Biochemist: A loop proline, flanked by cysteine and leucine, marks this site on tRNA 2-thiouridine synthesizing protein A from Actinomycetota.

The target is: MAESLPTADQVLDCTGMQCPLPVIKTAQAIKSISAGQVLELLATDPGVDPDMRAWTGRTGNDLLDVRKDGDVFHVLIRRVK

The starting minibinder, of 88 residues, is: SSLSLIIKKEGDKLIITFEIDDEDDPFIRRLIEQLIKLAKEYQNDEDKLNLIIWFIEKVFNDFKNGKGSPETFRQYVYTFIKYFKEQQ

This is the structural model for those sequences.
């Protein structure tokens, strides 16, 4: 069976931004989706991987996937509450 | 070296305690204290408080792990506060 990841309900483009901007903007953007919905964060700062793991762990949101395609990280986050 | 950070909430009161070696740059202690003051200002806004606490932990852990310079930490904190306040 192929691995299944949900389609994002909203995409946030933070490419070209450096720490801490992607996390600040994600914290704002997650408020615009409902519980159970998925946000896709696009970023080029490699620090986004550990930053998003820490932030989702603290806030209780689900970190569904972190994938790098070329220089761009694609981070899938499900809003839990 | 004894480096620690403790963050907890007891009732209405936010408690943030950290320990940095005496030989460490007093500059980093001042930056962390600045962020703690900000966290206390927003302690009744769960989403904003969680963002500030995430950032305190990031700065402390990067310092603990030797990632950066005093200038890097100054720029981190300045950038966070600037954009945190602009998002409000």
């Amino acid at each position: 069976m192929a691995e299944s990841l949900p389609t994002a309900d909203q995409v946030l483009d933070c490419t070209g931004m450096q720490c801490p901007l992607p996390v600040i903007k994600t914290a704002q953007a997650i408020k615009s989706i409902s519980a159970g919905q998925v946000l896709e964060l696009l970023a080029t700062d490699p620090g986004v991987d550990p930053d998003m793991r820490a932030w989702t762990g603290r806030t209780g949101n689900d970190l569904l996937d972190v994938r790098k395609d070329g220089d761009v990280f694609h981070v899938l986050i499900r809003r839990v509450k | 070296s004894s480096l620690s950070l403790i963050i907890k909430k007891e009732g209405d009161k936010l408690i943030i305690t950290f320990e940095i070696d005496d030989e460490d740059d007093p500059f980093i202690r001042r930056l962390i204290e600045q962020l703690i003051k900000l966290a206390k200002e927003y302690q009744n806004d769960e989403d904003k408080l969680n963002l500030i606490i995430w950032f305190i932990e990031k700065v402390f852990n990067d310092f603990k792990n030797g990632k950066g310079s005093p200038e890097t930490f100054r720029q981190y904190v300045y950038t966070f506060i600037k954009y945190f306040k602009e998002q409000q």

Structural biologist: All the structures and binding effects here are computed by a model rather than measured.

Biochemist: Is the binder mutation F80L harmful or helpful?

Structural biologist: Harmful, the prediction suggests. Phe80, in the binder's third helix, rests against target Pro20 and Ile24. The smaller leucine reaches only Ile24, so being hydrophobic seems insufficient here. The starting design remains the baseline.

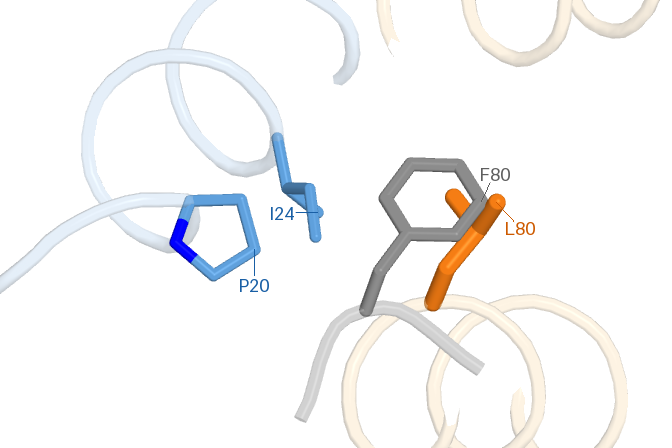
F80L, with the old side chain gray, the new one orange, and target Pro20 and Ile24 blue. The close-ups each come from a single predicted structure, whose polar contacts are dashed; only those that persist from model to model count as bonds in the text.

Biochemist: Does K13E+K58R+Y76Q do anything to binding at all?

Structural biologist: Yes, it strengthens predicted binding, and this candidate becomes the baseline. In the second helix, binder Arg58 keeps lysine's contact with target Cys19 and salt bridge to Asp51. Binder position 13, on a strand, has no steady contact, while 76 still grazes the target loop. Binder Gln87 gains a hydrogen bond to target Gln28, and binder Trp54 loses one to the Asp51 backbone. No single mutation can be credited.

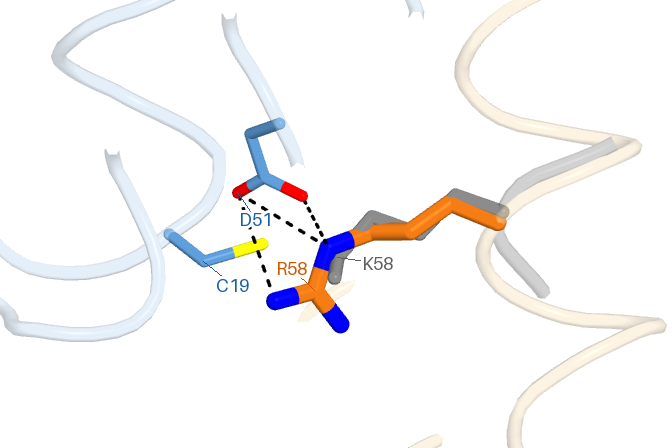
K58R beside target Cys19 and Asp51.

Biochemist: Does W54L tend to improve or spoil binding?

Structural biologist: It is predicted to spoil it badly. Trp54, in the binder's second helix, spans target Pro20, Val23, Asp51, Ala54 and Trp55. Leucine loses Pro20 and probably covers the rest less fully than the broad indole ring.

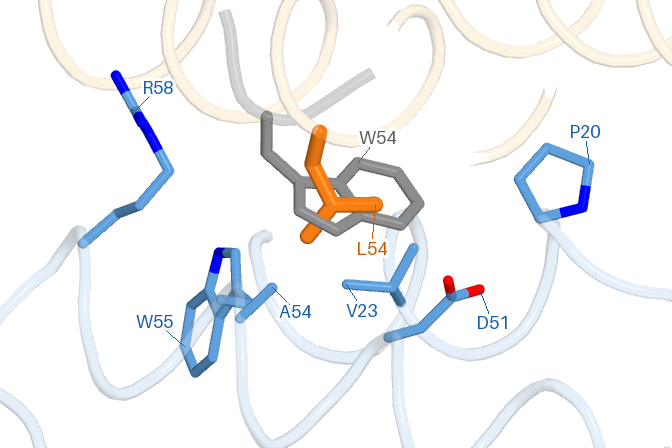
W54L among target Pro20, Val23, Asp51, Ala54 and Trp55.

Biochemist: Is the L51F candidate expected to keep, gain or lose binding?

Structural biologist: Likely to lose a great deal. Binder Leu51, a turn from Trp54, nestles against target Val23, Ile24 and Ala27. Phenylalanine trades Val23 for target Trp55, while binder Trp54 leaves Pro20 and binder Arg58 leaves Cys19. The extra bulk may displace its neighbours.

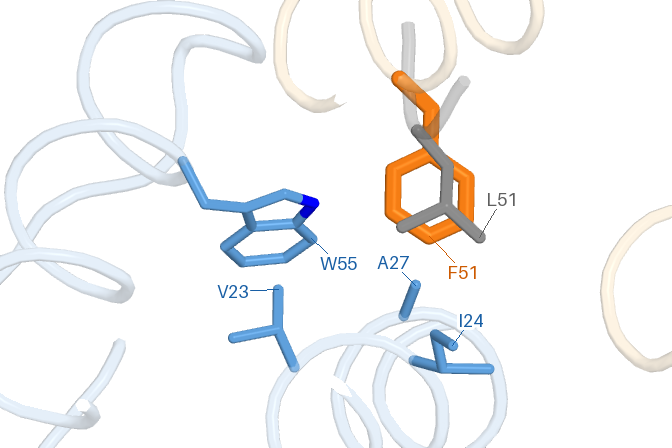
L51F with target Val23, Ile24, Ala27 and Trp55.

Biochemist: If F80H were adopted, would it be worth keeping?

Structural biologist: No, modelled binding declines sharply. Like leucine, histidine keeps target Ile24 but misses Pro20, and its polar ring probably suits this nonpolar patch poorly. Binder Tyr83 also loses target Leu21, and new polar contacts elsewhere don't compensate.

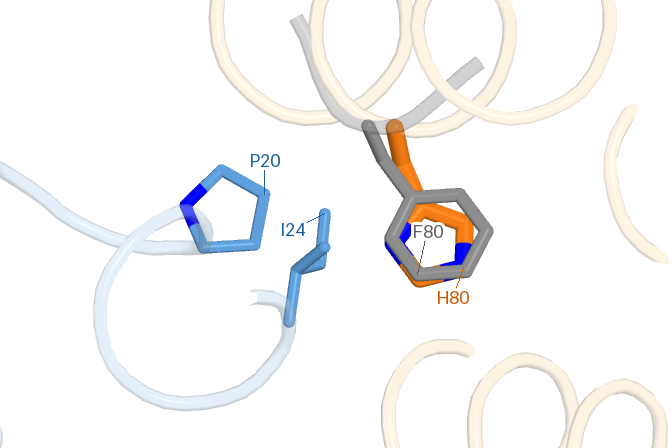
F80H near target Pro20 and Ile24.

Biochemist: Does Y83F harm or help?

Structural biologist: Neither, by the prediction, so the baseline keeps Tyr83. Either ring lies against target Leu21 and Ile24 from the third helix, suggesting that the hydroxyl adds little.

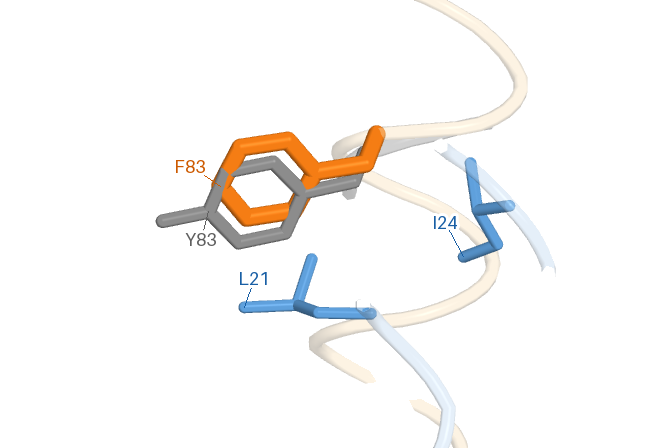
Y83F beside target Leu21 and Ile24.

Biochemist: Does Q87F affect binding at all?

Structural biologist: Yes, it strengthens it in the model, and joins the baseline. This binder loop residue exchanges its hydrogen bond to target Gln28 for ring packing against Ala27 and Gln28, plausibly extending the hydrophobic interface. Elsewhere, binder Asp47 gains a salt bridge to target Lys31, binder Asn50 reaches target Thr59, and the binder's Gln88 forms a backbone hydrogen bond with Gln28.

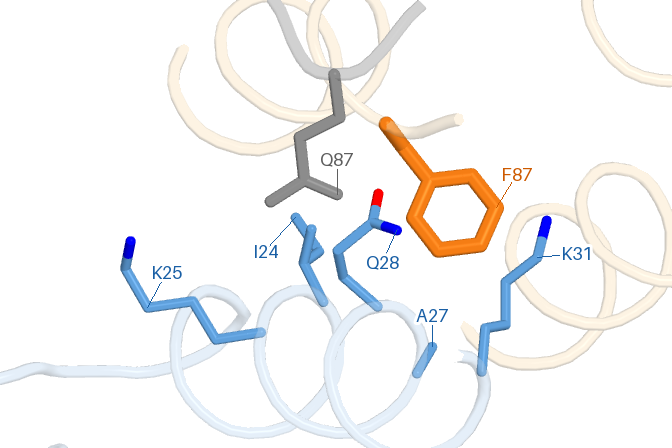
Q87F among target Ile24, Lys25, Ala27, Gln28 and Lys31.

Biochemist: Would L51F+R58L+Q76R improve binding or spoil it?

Structural biologist: It is expected to spoil it severely. The model cannot place this candidate reliably, so its contacts are unknown. L51F is already unfavorable alone, and leucine at binder position 58 cannot form the salt bridge to target Asp51, but the three mutations' effects can't be separated.

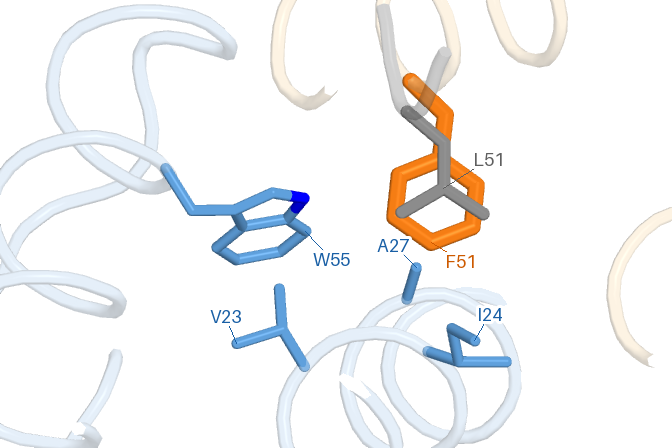
L51F near target Val23, Ile24, Ala27 and Trp55.

Biochemist: Should Y42M+F80Q+E86A keep, gain or lose binding?

Structural biologist: A heavy loss is predicted, again with no dependable binding geometry. In the baseline, Tyr42 in the first helix makes no steady target contact, and Glu86 in the third only brushes target Gln28. That makes losing the Phe80 ring my main suspect, though the others could affect the fold.

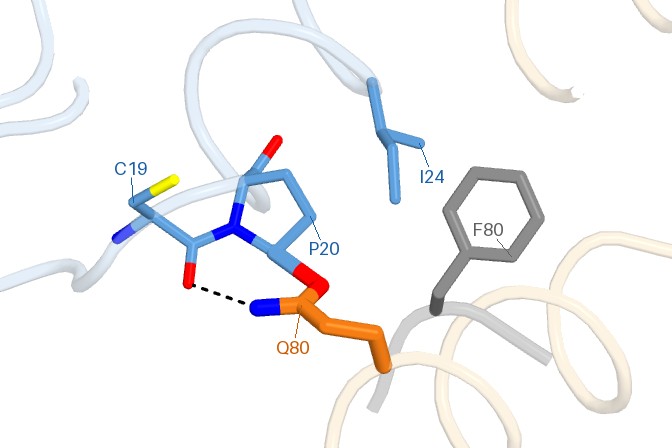
F80Q with target Cys19, Pro20 and Ile24.

Biochemist: Would Q34E+W54V+F55L be worth adopting?

Structural biologist: No, computed binding declines. Binder Val54 misses target Pro20 and Val23, and Leu55 only skims the proline that binder Phe55 presses against. The salt bridge from binder Glu57 to target Arg58 also goes, while position 34, in the first helix, has no lasting contact either way. The contacts don't clearly explain why this costs less than W54L.

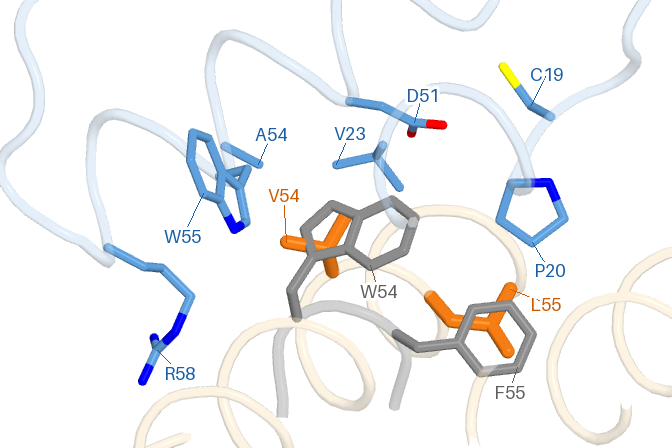
W54V+F55L among target Pro20, Val23, Asp51, Ala54 and Trp55.

Biochemist: Is N50Y+R58P+F80L harmful or helpful?

Structural biologist: Very harmful in the prediction, which yields no trustworthy arrangement. Binder Asn50 normally meets target Arg58 and Thr59, and tyrosine's effect there is unknown. Proline removes the charge that pairs with target Asp51 and may distort the second helix, while F80L is unfavorable even alone.

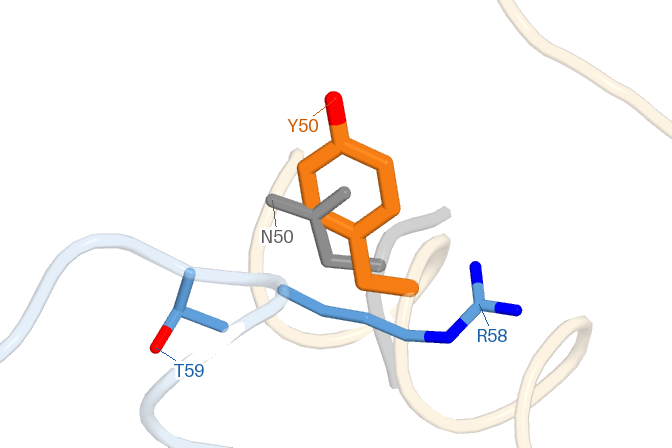
N50Y beside target Arg58 and Thr59.

Biochemist: Does W54Y+F55H+Y83V do anything to binding?

Structural biologist: Yes, it greatly weakens predicted binding. Binder Tyr54 hydrogen-bonds to target Asp51 but loses Pro20, although binder His55 still touches that proline. Binder Val83 loses target Leu21, and binder Thr79 loses both Pro20 and Leu21. Together, the mutations seem to loosen the hold on the target loop.

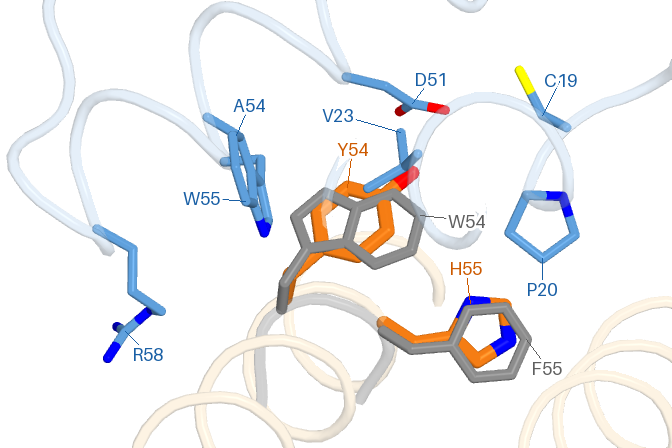
W54Y+F55H with target Cys19, Pro20, Val23, Asp51 and Trp55.

Biochemist: Does N50D tend to improve binding or spoil it?

Structural biologist: It tends to spoil it in the model. From the second helix, aspartate still meets target Arg58 and Thr59, so local contacts offer no explanation. Farther away, binder Gln88 loses its backbone hydrogen bonds with target Gln28 and Lys31.

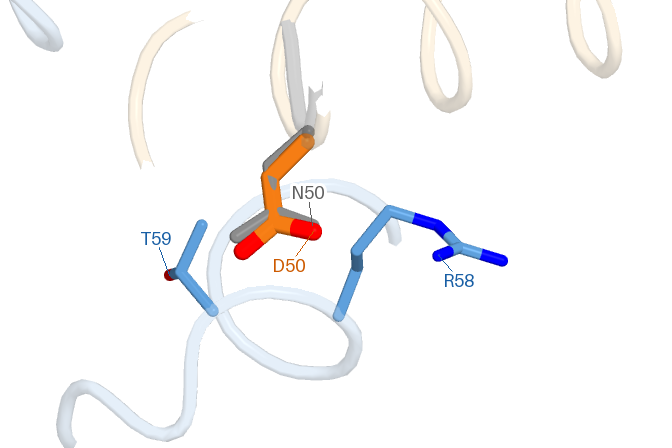
N50D near target Arg58 and Thr59.

Biochemist: And is N50E expected to keep, gain or lose binding?

Structural biologist: Likely to lose it. Glutamate forms a salt bridge with target Arg58 but gives up Thr59. Binder Leu51 also loses target Val23, and binder Thr79 loses target Leu21. Both acidic replacements fall short, suggesting that neutral asparagine fits better despite the nearby positive charge.

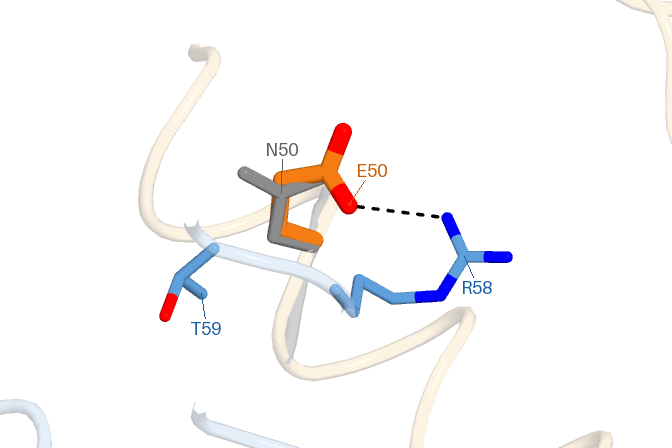
N50E with target Arg58 and Thr59.

Biochemist: If E57D were adopted, would it be worth keeping?

Structural biologist: No, predicted binding declines. This second-helix position keeps its salt bridge to target Arg58, but the shorter side chain may shift the binder to do so. Consistent with that, binder Asn50 loses target Thr59, and binder Phe87 moves from target Ala27 to Lys25.

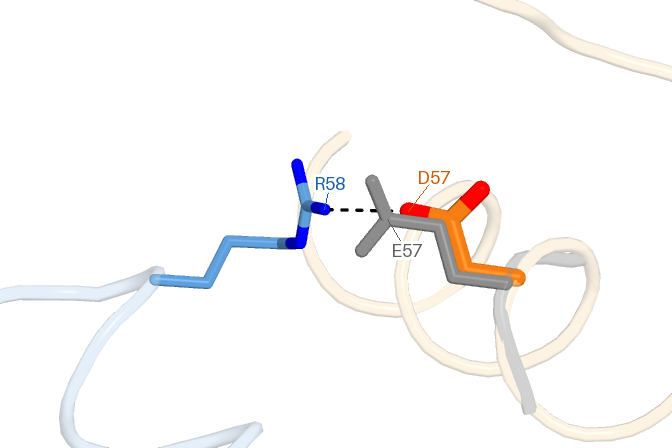
E57D beside target Arg58.

Biochemist: Is W54N+F80Y+Y83I harmful or helpful?

Structural biologist: Very harmful, as modelled. Binder Asn54 hydrogen-bonds to the backbone of target Asp51 and Trp55 but leaves Pro20 and Val23. Binder Tyr80 keeps Pro20 without Ile24, Ile83 only grazes the target, and Thr79 loses its hold on the target loop. The new hydrogen bonds apparently cannot replace so much nonpolar packing.

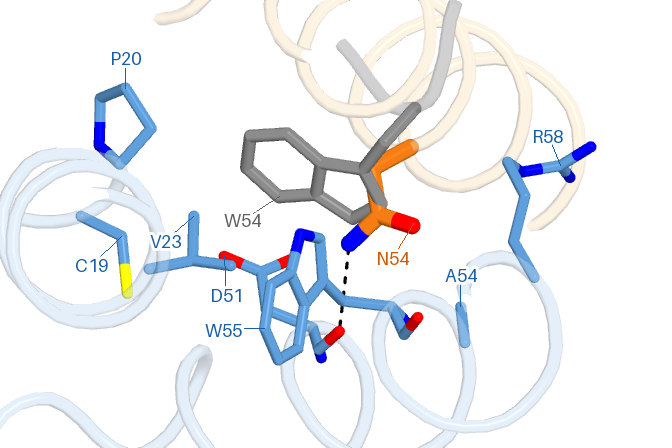
W54N among target Pro20, Val23, Asp51, Ala54 and Trp55.

Biochemist: Which candidate is best overall?

Structural biologist: The one carrying K13E+K58R+Y76Q+Q87F, which has a confidently modelled interface and better predicted binding than the start.

Its sequence is: SSLSLIIKKEGDELIITFEIDDEDDPFIRRLIEQLIKLAKEYQNDEDKLNLIIWFIERVFNDFKNGKGSPETFRQQVYTFIKYFKEFQ

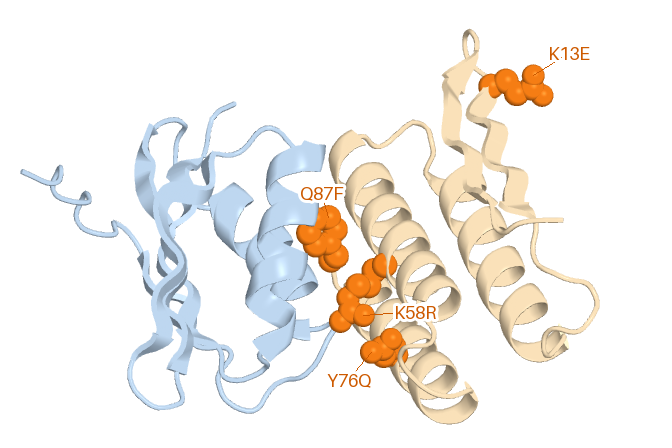
The final complex, with the target pale blue, the binder pale orange, and side chains that differ from the start as orange spheres.

Biochemist: So what does this target want from a binder?

Structural biologist: The predictions favor close nonpolar coverage of target Pro20, Leu21, Val23, Ile24 and Ala27. On the binder, that means tryptophan at 54, phenylalanine at 80, leucine at 51, and tyrosine or phenylalanine at 83, with Phe87 extending the patch. Phe55 and Thr79 also meet the proline, though their contributions aren't isolated.

Around that core, the favored design pairs binder Asp47, Glu57 and Arg58 with target Lys31, Arg58 and Asp51, respectively. The predictions argue against smaller or more polar residues at binder positions 54 and 80, a bulky ring at 51, a negative charge at 50, and a shorter acid at 57.